# Design review: a nanobody against a cyanobacterial DUF2358 protein

Target, a DUF2358 domain-containing protein from Cyanophyceae: MDILSTLREDYARFPENQTYSIYAEDMTFADPMMRVQGRKQYQDMIHFLATWFQNIRLELHEMEQQGQVIHTRWTMGWTAPLPWRPRVTVTGRSELMVNETGQINRQIDYWDCSRWDLLRQHLPWGA

Starting binder, a nanobody (VHH): QVQLVESGGGLVQAGGSLRLSCAASGFTLSTAFVAWYRQAPGKEREWVAAINVAFNIKRYADSVKGRFTISRDNAKNTVYLQMNSLKPEDTAVYYCNVQRFDDDGMLQMYWGQGTQVTVSA

Predicted starting complex, target first:
Amino acid sequence: MDILSTLREDYARFPENQTYSIYAEDMTFADPMMRVQGRKQYQDMIHFLATWFQNIRLELHEMEQQGQVIHTRWTMGWTAPLPWRPRVTVTGRSELMVNETGQINRQIDYWDCSRWDLLRQHLPWGA
Amino acid sequence: QVQLVESGGGLVQAGGSLRLSCAASGFTLSTAFVAWYRQAPGKEREWVAAINVAFNIKRYADSVKGRFTISRDNAKNTVYLQMNSLKPEDTAVYYCNVQRFDDDGMLQMYWGQGTQVTVSA
């Protein structure tokens, strides 16, 4: 199974049963809220999301590869672990860079909203 | 300046108990997500237990449910792992992991250096 087919399946079941072997051991991940160094920390981040956030839904809208970069567009929603159970949603895109051995060594996520707009959705009187 | 210090590890016979501590300095744990992980020689690191400190919501791995209890003491800025009915397979280095939002709203992840737990038959 090629890397694009693997990513499509991983997006469809996110955060469950991710295929970490397609990522380089020294990979980096960044989004507006965090920076991750290494595949092990990336796994820790995914486990953190799975442990605490409920009803995680990741909808893949587009995926294409241009040279060494895979581009995705997506919408993700979750129910945050707060007493008022806010439903949060974010639409964004990812750039996943593939190294010479065919593994993802860098991923950058961009959100259509600011990180402050995302955090505001967590407030009890709404976003 | 941010530090996590685990303590309370040691050698104990099967069936015994230990209490591990994860004390933070340089930031407060009161709104953090704290987890314990462990790693035995030659094995991958595995998750053990977690607590949402702000709301005292706790989660446990199936292998430790009923034997381990995670708790907080906000006055001491410390999270504990009480380990009862210890088995030789619990032998590992235990690590404290913290995820929190800093003053700028960025999610930060911190690891302690680990504390050894050895359970003899």

The site combines a helical surface carrying target D44, H47, F48 and W52 with two neighbouring hydrophobic stretches. One is target P32, M33 and M34, where a loop runs into a strand, with R115 nearby. The other is the target loop P81, L82 and P83. In the starting binder, CDR1 and CDR2 gather around target W52 and the P81 loop, CDR3 reaches from target F48 to the methionines, and framework residues meet target D44 and H47.

All structures and binding outcomes here are computed, and none has been measured. Residues are numbered sequentially along each chain, without an antibody numbering scheme. Each variant is made from the baseline, meaning the best design so far, and is compared with it.

## 1. F33V

Binder F33, in CDR1, rests against target F48, W52 and P81. Replacing it with valine is predicted to impair binding severely, and the starting design remains the baseline.

The variant cannot be placed on the target with confidence, so its contacts are unknown. A plausible reading is that valine is too small to fill the space the phenyl ring occupies beside the target's aromatic residues.

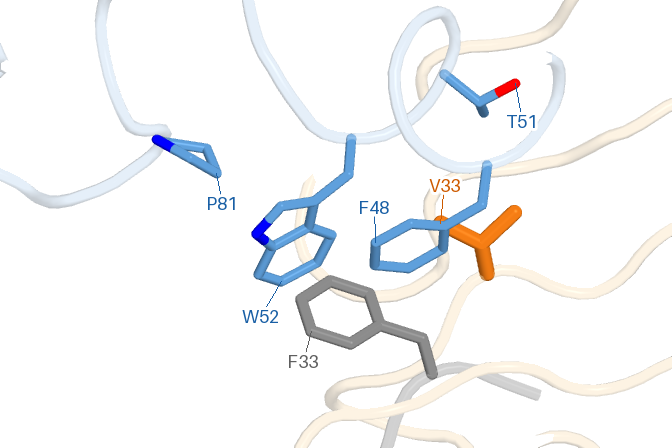
F33V is shown with target F48, T51, W52 and P81, with the old side chain in gray, the new one in orange and target residues in blue. Here and below, any dashes link polar atoms that lie close in one sampled model; the discussion ignores those that don't recur across predictions.

## 2. N52V

Binder N52, in CDR2, lies against target W52 and forms a hydrogen bond to the backbone of target P81. The binder is altered by N52V. Its predicted grip on the target loosens, and the edit is dropped.

Valine touches target W52 and P81, but its side chain cannot make the hydrogen bond. The packing offered by this short, branched residue probably does not repay that loss.

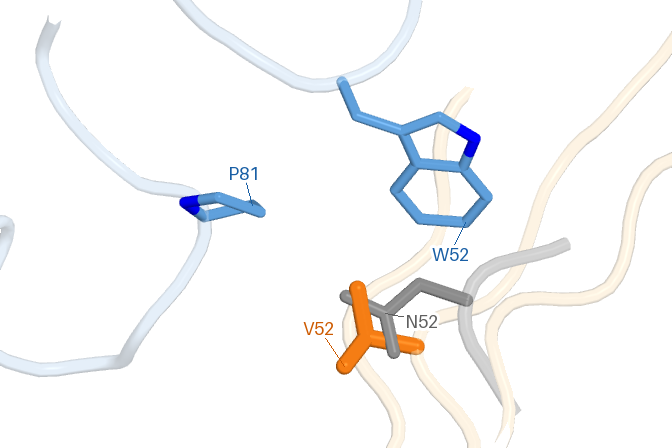
N52V is shown with target W52 and P81.

## 3. I51Y

Binder I51, also in CDR2, only grazes target W52. With I51Y, binding is expected to decrease relative to the baseline, so isoleucine stays.

Tyrosine has the same marginal contact, and the interface therefore does not explain the result. This position usually points into a nanobody's core, where a bulky ring might disturb the support for CDR2.

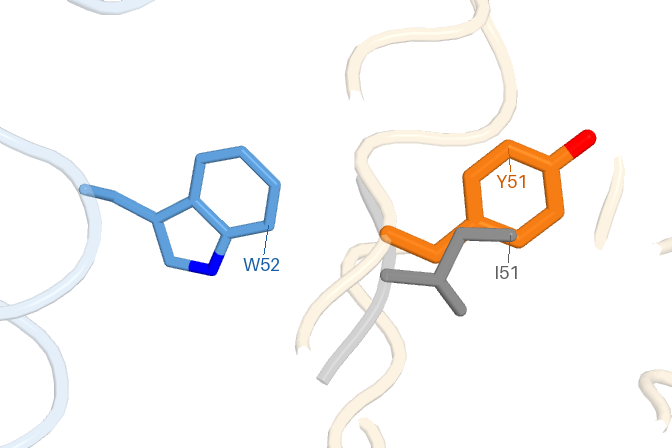
I51Y is shown with target W52.

## 4. N52L

This edit puts leucine in place of binder N52, the asparagine that touches target W52 and bonds to the P81 backbone. The N52L variant is predicted to leave the binder better able to bind the target, and it becomes the baseline.

Leucine keeps the contact with target W52 and gives up the hydrogen bond. Since valine also loses that bond, the difference between them probably lies in shape. Leucine is longer and branches farther from the backbone, which may let it fit the indole ring well enough to outweigh the loss.

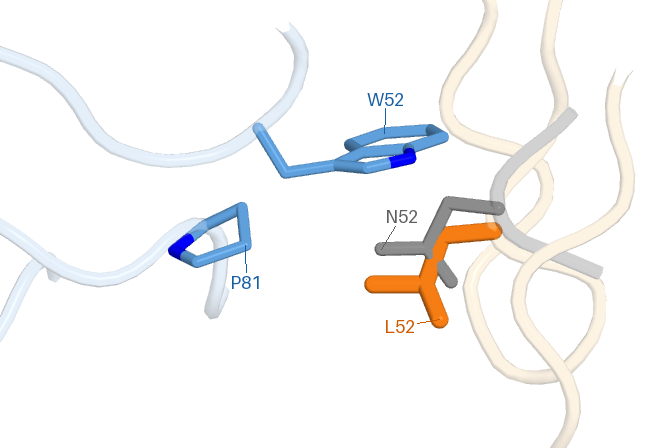
N52L is shown with target W52 and P81.

## 5. Q99W

Binder Q99, in CDR3, sits against target F48. If you make Q99W in this binder, predicted binding goes up. The baseline now carries N52L+Q99W.

Tryptophan retains target F48 and also reaches M34, D44 and M45. The gain likely comes from exchanging a flexible polar side chain for a broad ring on a largely hydrophobic surface, where it spans the target's strand and helix.

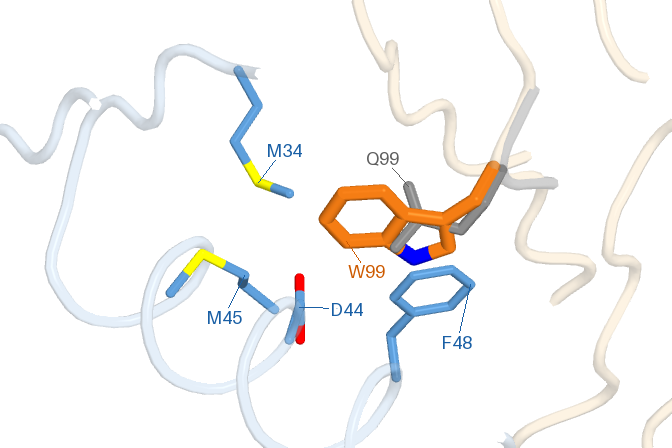
Q99W is shown with target M34, D44, M45 and F48.

## 6. F33L

In the current baseline, binder F33 contacts target F48 and W52. With leucine in its place, predicted affinity is badly compromised, and phenylalanine is retained.

Leucine still touches both aromatic residues, while elsewhere binder M106 loses its contact with target P32. Those changes alone hardly account for so large a drop. Together with F33V, the result suggests that this position needs the size and flat face of a ring, and that hydrophobicity is not enough.

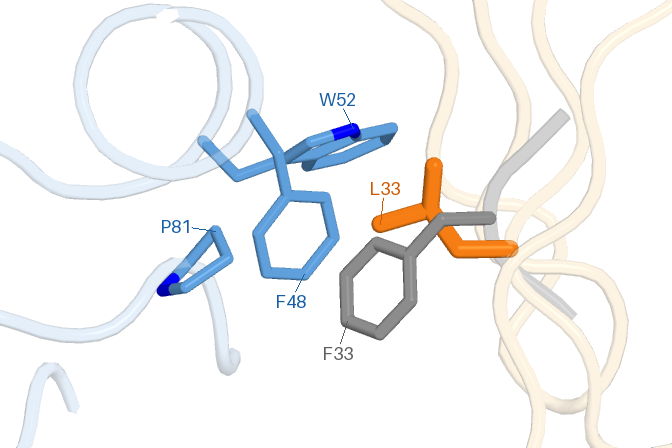
F33L is shown with target F48, W52 and P81.

## 7. F101L

Binder F101, in CDR3, leans on target M33. As modelled, F101L probably makes little difference to binding, and the baseline is unchanged.

Leucine contacts target L119 instead of M33, and binder F33 regains a contact with target P81. One hydrophobic contact appears to substitute for another, so the aromatic ring seems dispensable here.

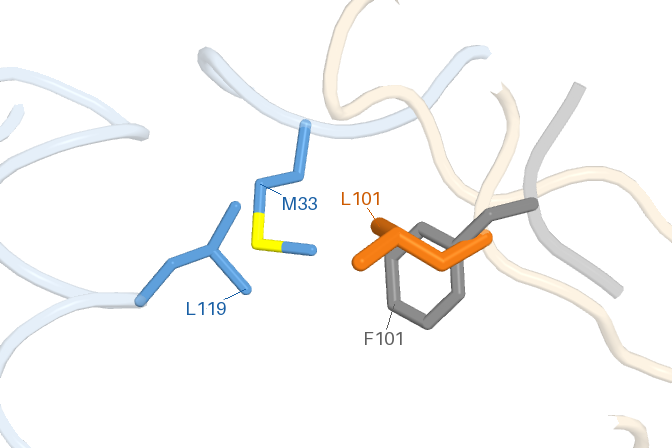
F101L is shown with target M33 and L119.

## 8. F55L

Binder F55, in CDR2, covers target loop residues L82 and P83. The edit F55L shrinks this side chain. The modelled grip on the target stays about as it was, and the edit is not carried forward.

Leucine only brushes target L82 and no longer reaches P83. That this costs so little suggests that the patch is peripheral and contributes less than the phenylalanine's contacts would imply.

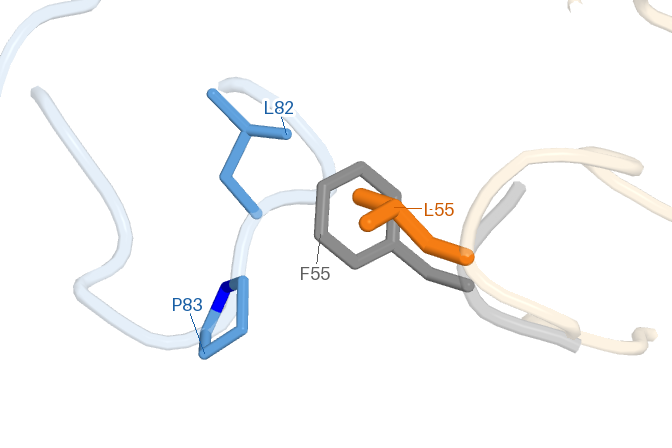
F55L is shown with target L82 and P83.

## 9. Q108L

Binder Q108 lies in CDR3 but has no consistent contact with the target. With Q108L, binding is expected to stay level with the baseline, which keeps its glutamine.

Leucine finds no stable partner either. The side chain probably points away from the interface, where added hydrophobic surface has nothing to bury against.

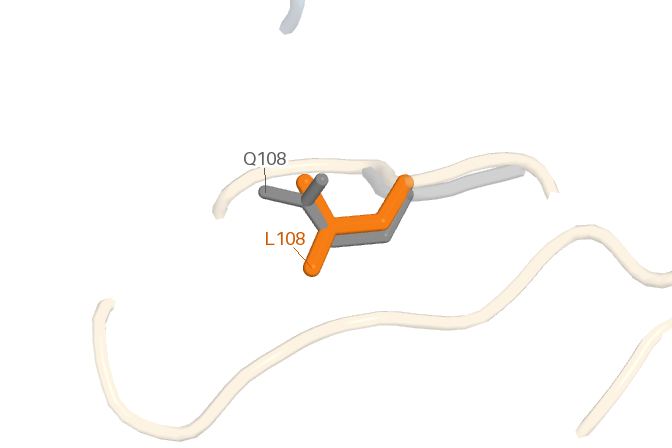
Q108L is shown with no target residue near enough to draw.

## 10. M106L

Binder M106, in CDR3, lies along target P32, M33 and M34. The M106L variant is predicted to leave the binder about as able to bind as before, so the baseline stands.

Leucine keeps target M33, loses P32 and M34, and picks up R115. This part of the site seems to accept either hydrophobic shape, perhaps because the aliphatic stem of the arginine offers an alternative surface.

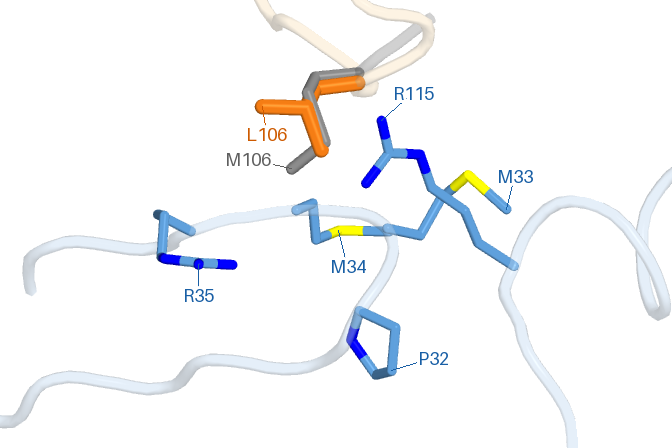
M106L is shown with target P32, M33, M34, R35 and R115.

## 11. M109F

Binder M109, near the end of CDR3, contacts target Q41 and D44 on the helix. If you change it to phenylalanine, computed binding goes down, and methionine stays.

The ring touches target M34 and Q41 but leaves D44. A flexible methionine can probably follow this polar stretch of helix more closely than a rigid ring can, and the new contact with M34 apparently does not compensate.

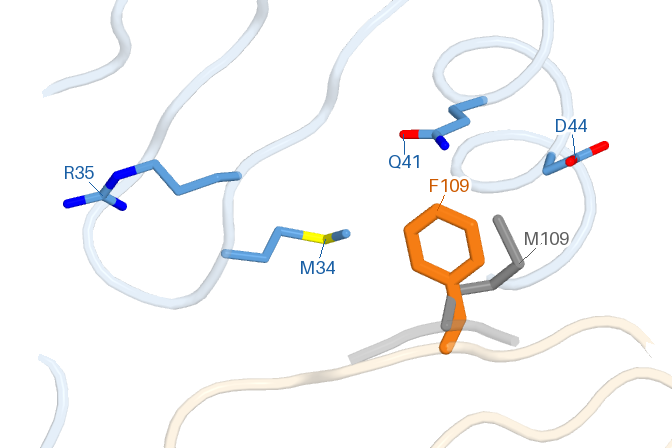
M109F is shown with target M34, R35, Q41 and D44.

## 12. D104Y

Binder D104, in CDR3, forms a hydrogen bond to target R115 through its own backbone. For D104Y, predicted affinity is essentially unaltered, and the edit is not adopted.

Tyrosine preserves the bond and adds no contact with its ring. Because the interaction uses the binder's main chain, the aspartate's negative charge appears to matter little, despite the nearby arginine.

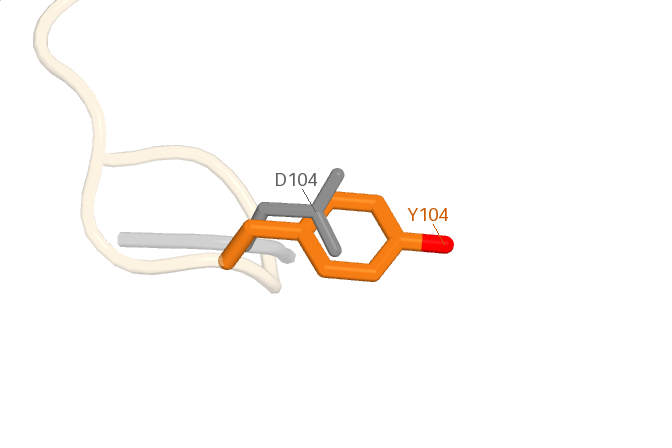
D104Y is shown with no target residue near enough to draw.

## 13. L107Q

Binder L107, in CDR3, makes a backbone-to-backbone hydrogen bond with target M33 and nestles against M33 and M34. L107Q is predicted to impair binding, so leucine remains.

Glutamine keeps the backbone bond and the M34 contact, stops packing against M33, and adds a hydrogen bond to the backbone of target R35. Its neighbours shift too: binder F101 gains target M34 and F48, binder M106 trades target M34 for R35, and binder M109 loses target D44. The cost of placing a polar amide among methionines, or of rearranging CDR3, may exceed the value of the new bond.

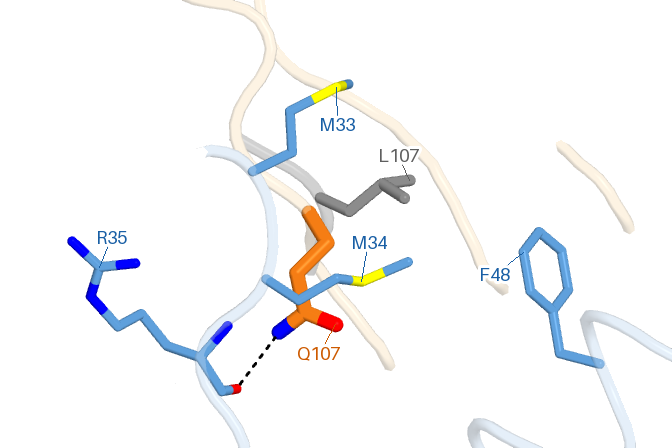
L107Q is shown with target M33, M34, R35 and F48.

## 14. D104N

The binder is altered by D104N, which removes the charge but keeps the shape of the residue whose backbone bonds to target R115. Its predicted grip is much as it was, and the baseline holds.

Asparagine makes the same backbone bond. This close substitution supports the inference that charge at this position contributes little.

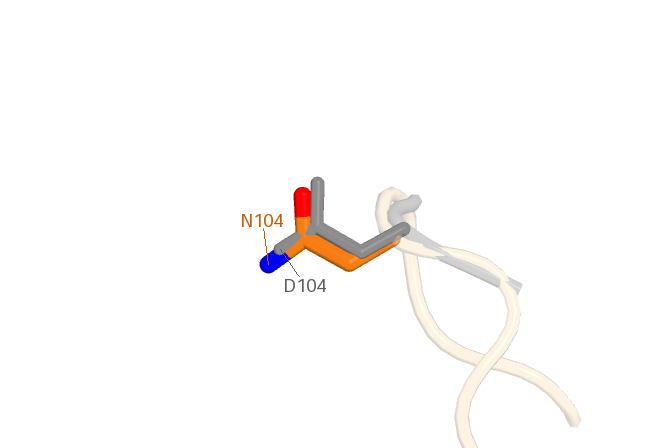
D104N is shown with no target residue near enough to draw.

## 15. L107A

This edit trims binder L107, which touches target M33 and M34 and pairs with the M33 backbone, to alanine. Binding is expected to stay level with the baseline, and the edit is not kept.

Alanine retains the backbone bond and the M34 contact but loses the packing against M33. Elsewhere, binder L52 gains target P81, binder F101 gains target F48, and binder M106 loses target M34. Leucine's bulk thus seems unnecessary, and the penalty for glutamine more likely reflects what its longer polar side chain introduces.

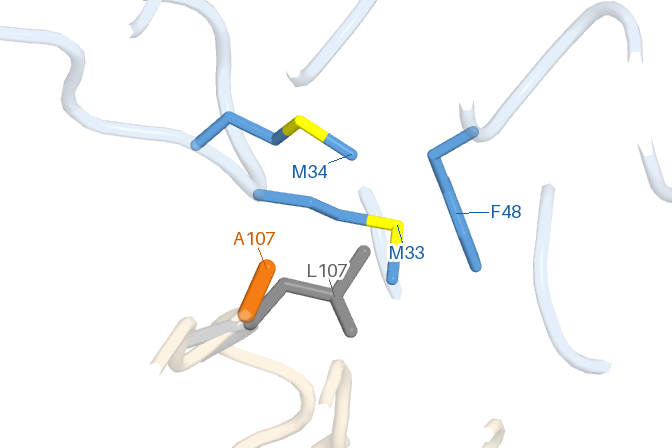
L107A is shown with target M33, M34 and F48.

## 16. W99F

Binder W99 contacts target M34, D44, M45 and F48. The W99F variant is predicted to leave the binder about equally able to bind, and tryptophan stays in the baseline.

Phenylalanine keeps target M34, M45 and F48 while losing D44. The advantage over the original glutamine therefore probably comes from covering the hydrophobic residues, which either ring can do.

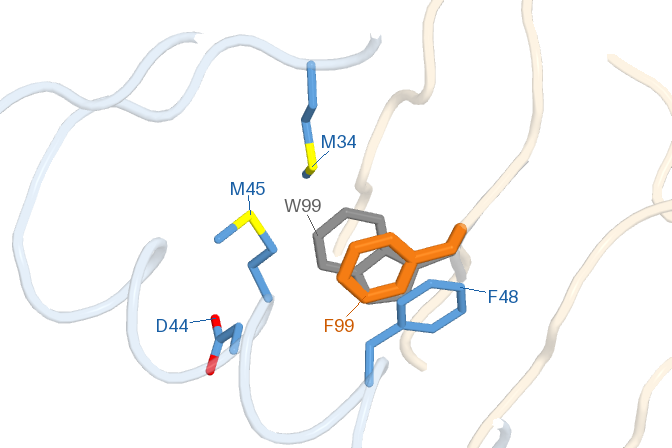
W99F is shown with target M34, D44, M45 and F48.

## 17. D104E

Glutamate keeps the charge of binder D104, the backbone partner of target R115, and lengthens the side chain. If you make D104E, predicted binding stays put, as does the baseline.

The backbone bond persists, and the extra reach yields no salt bridge. Binder L52 also gains a contact with target P81, without evident benefit. As with tyrosine and asparagine, the main chain seems to do the work.

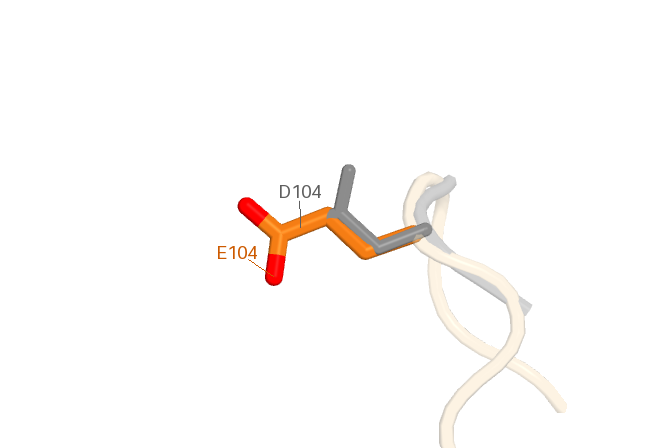
D104E is shown with no target residue near enough to draw.

## The final design

The best design overall is N52L+Q99W. It is predicted to bind far better than the starting nanobody, and its interface is modelled with confidence.

Final sequence: QVQLVESGGGLVQAGGSLRLSCAASGFTLSTAFVAWYRQAPGKEREWVAAILVAFNIKRYADSVKGRFTISRDNAKNTVYLQMNSLKPEDTAVYYCNVWRFDDDGMLQMYWGQGTQVTVSA

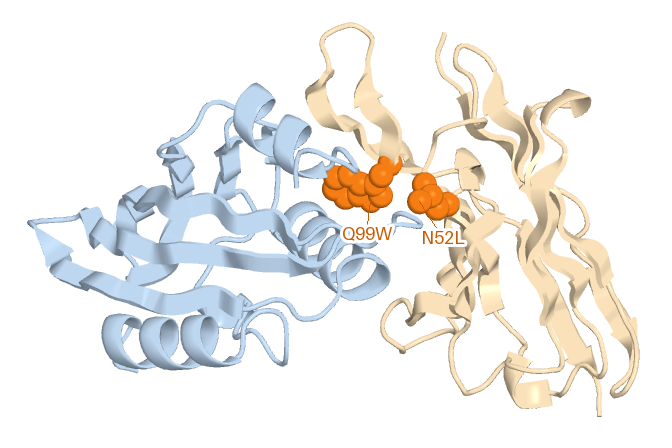
The final complex is shown with the target in pale blue, the binder in pale orange and the side chains of N52L+Q99W as orange spheres.

## What this target wants from a binder

The predictions favor well-fitted hydrophobic cover over target F48 and W52, extending to M34 and M45. Binder positions 33, 52 and 99 appear to carry this part of the interface. Position 33 favors phenylalanine, position 52 favors leucine over asparagine or valine, and position 99 favors an aromatic ring, whether tryptophan or phenylalanine.

Along CDR3, the models favor flexible methionine over phenylalanine at binder 109. They also consistently retain the backbone hydrogen bonds from binder 107 to target M33 and from binder 104 to target R115. A nonpolar residue, leucine or alanine, suits 107, while 104 accepts every side chain tried. Leucine is tolerated at binder 55, 101, 106 and 108, with no predicted gain.

In the final model, binder Y37 and W111 form hydrogen bonds to target H47 and D44 respectively, binder R59 bonds to the backbone of target T51, and binder W47 rests on target H47 and T51. No variant tests these binder residues, so their individual importance is unknown.

The predictions argue against smaller aliphatic residues at binder 33 above all, and also against tyrosine at 51, valine at 52, glutamine at 107 and phenylalanine at 109. They favor added hydrophobic bulk where its shape fits the target's aromatic and methionine surface.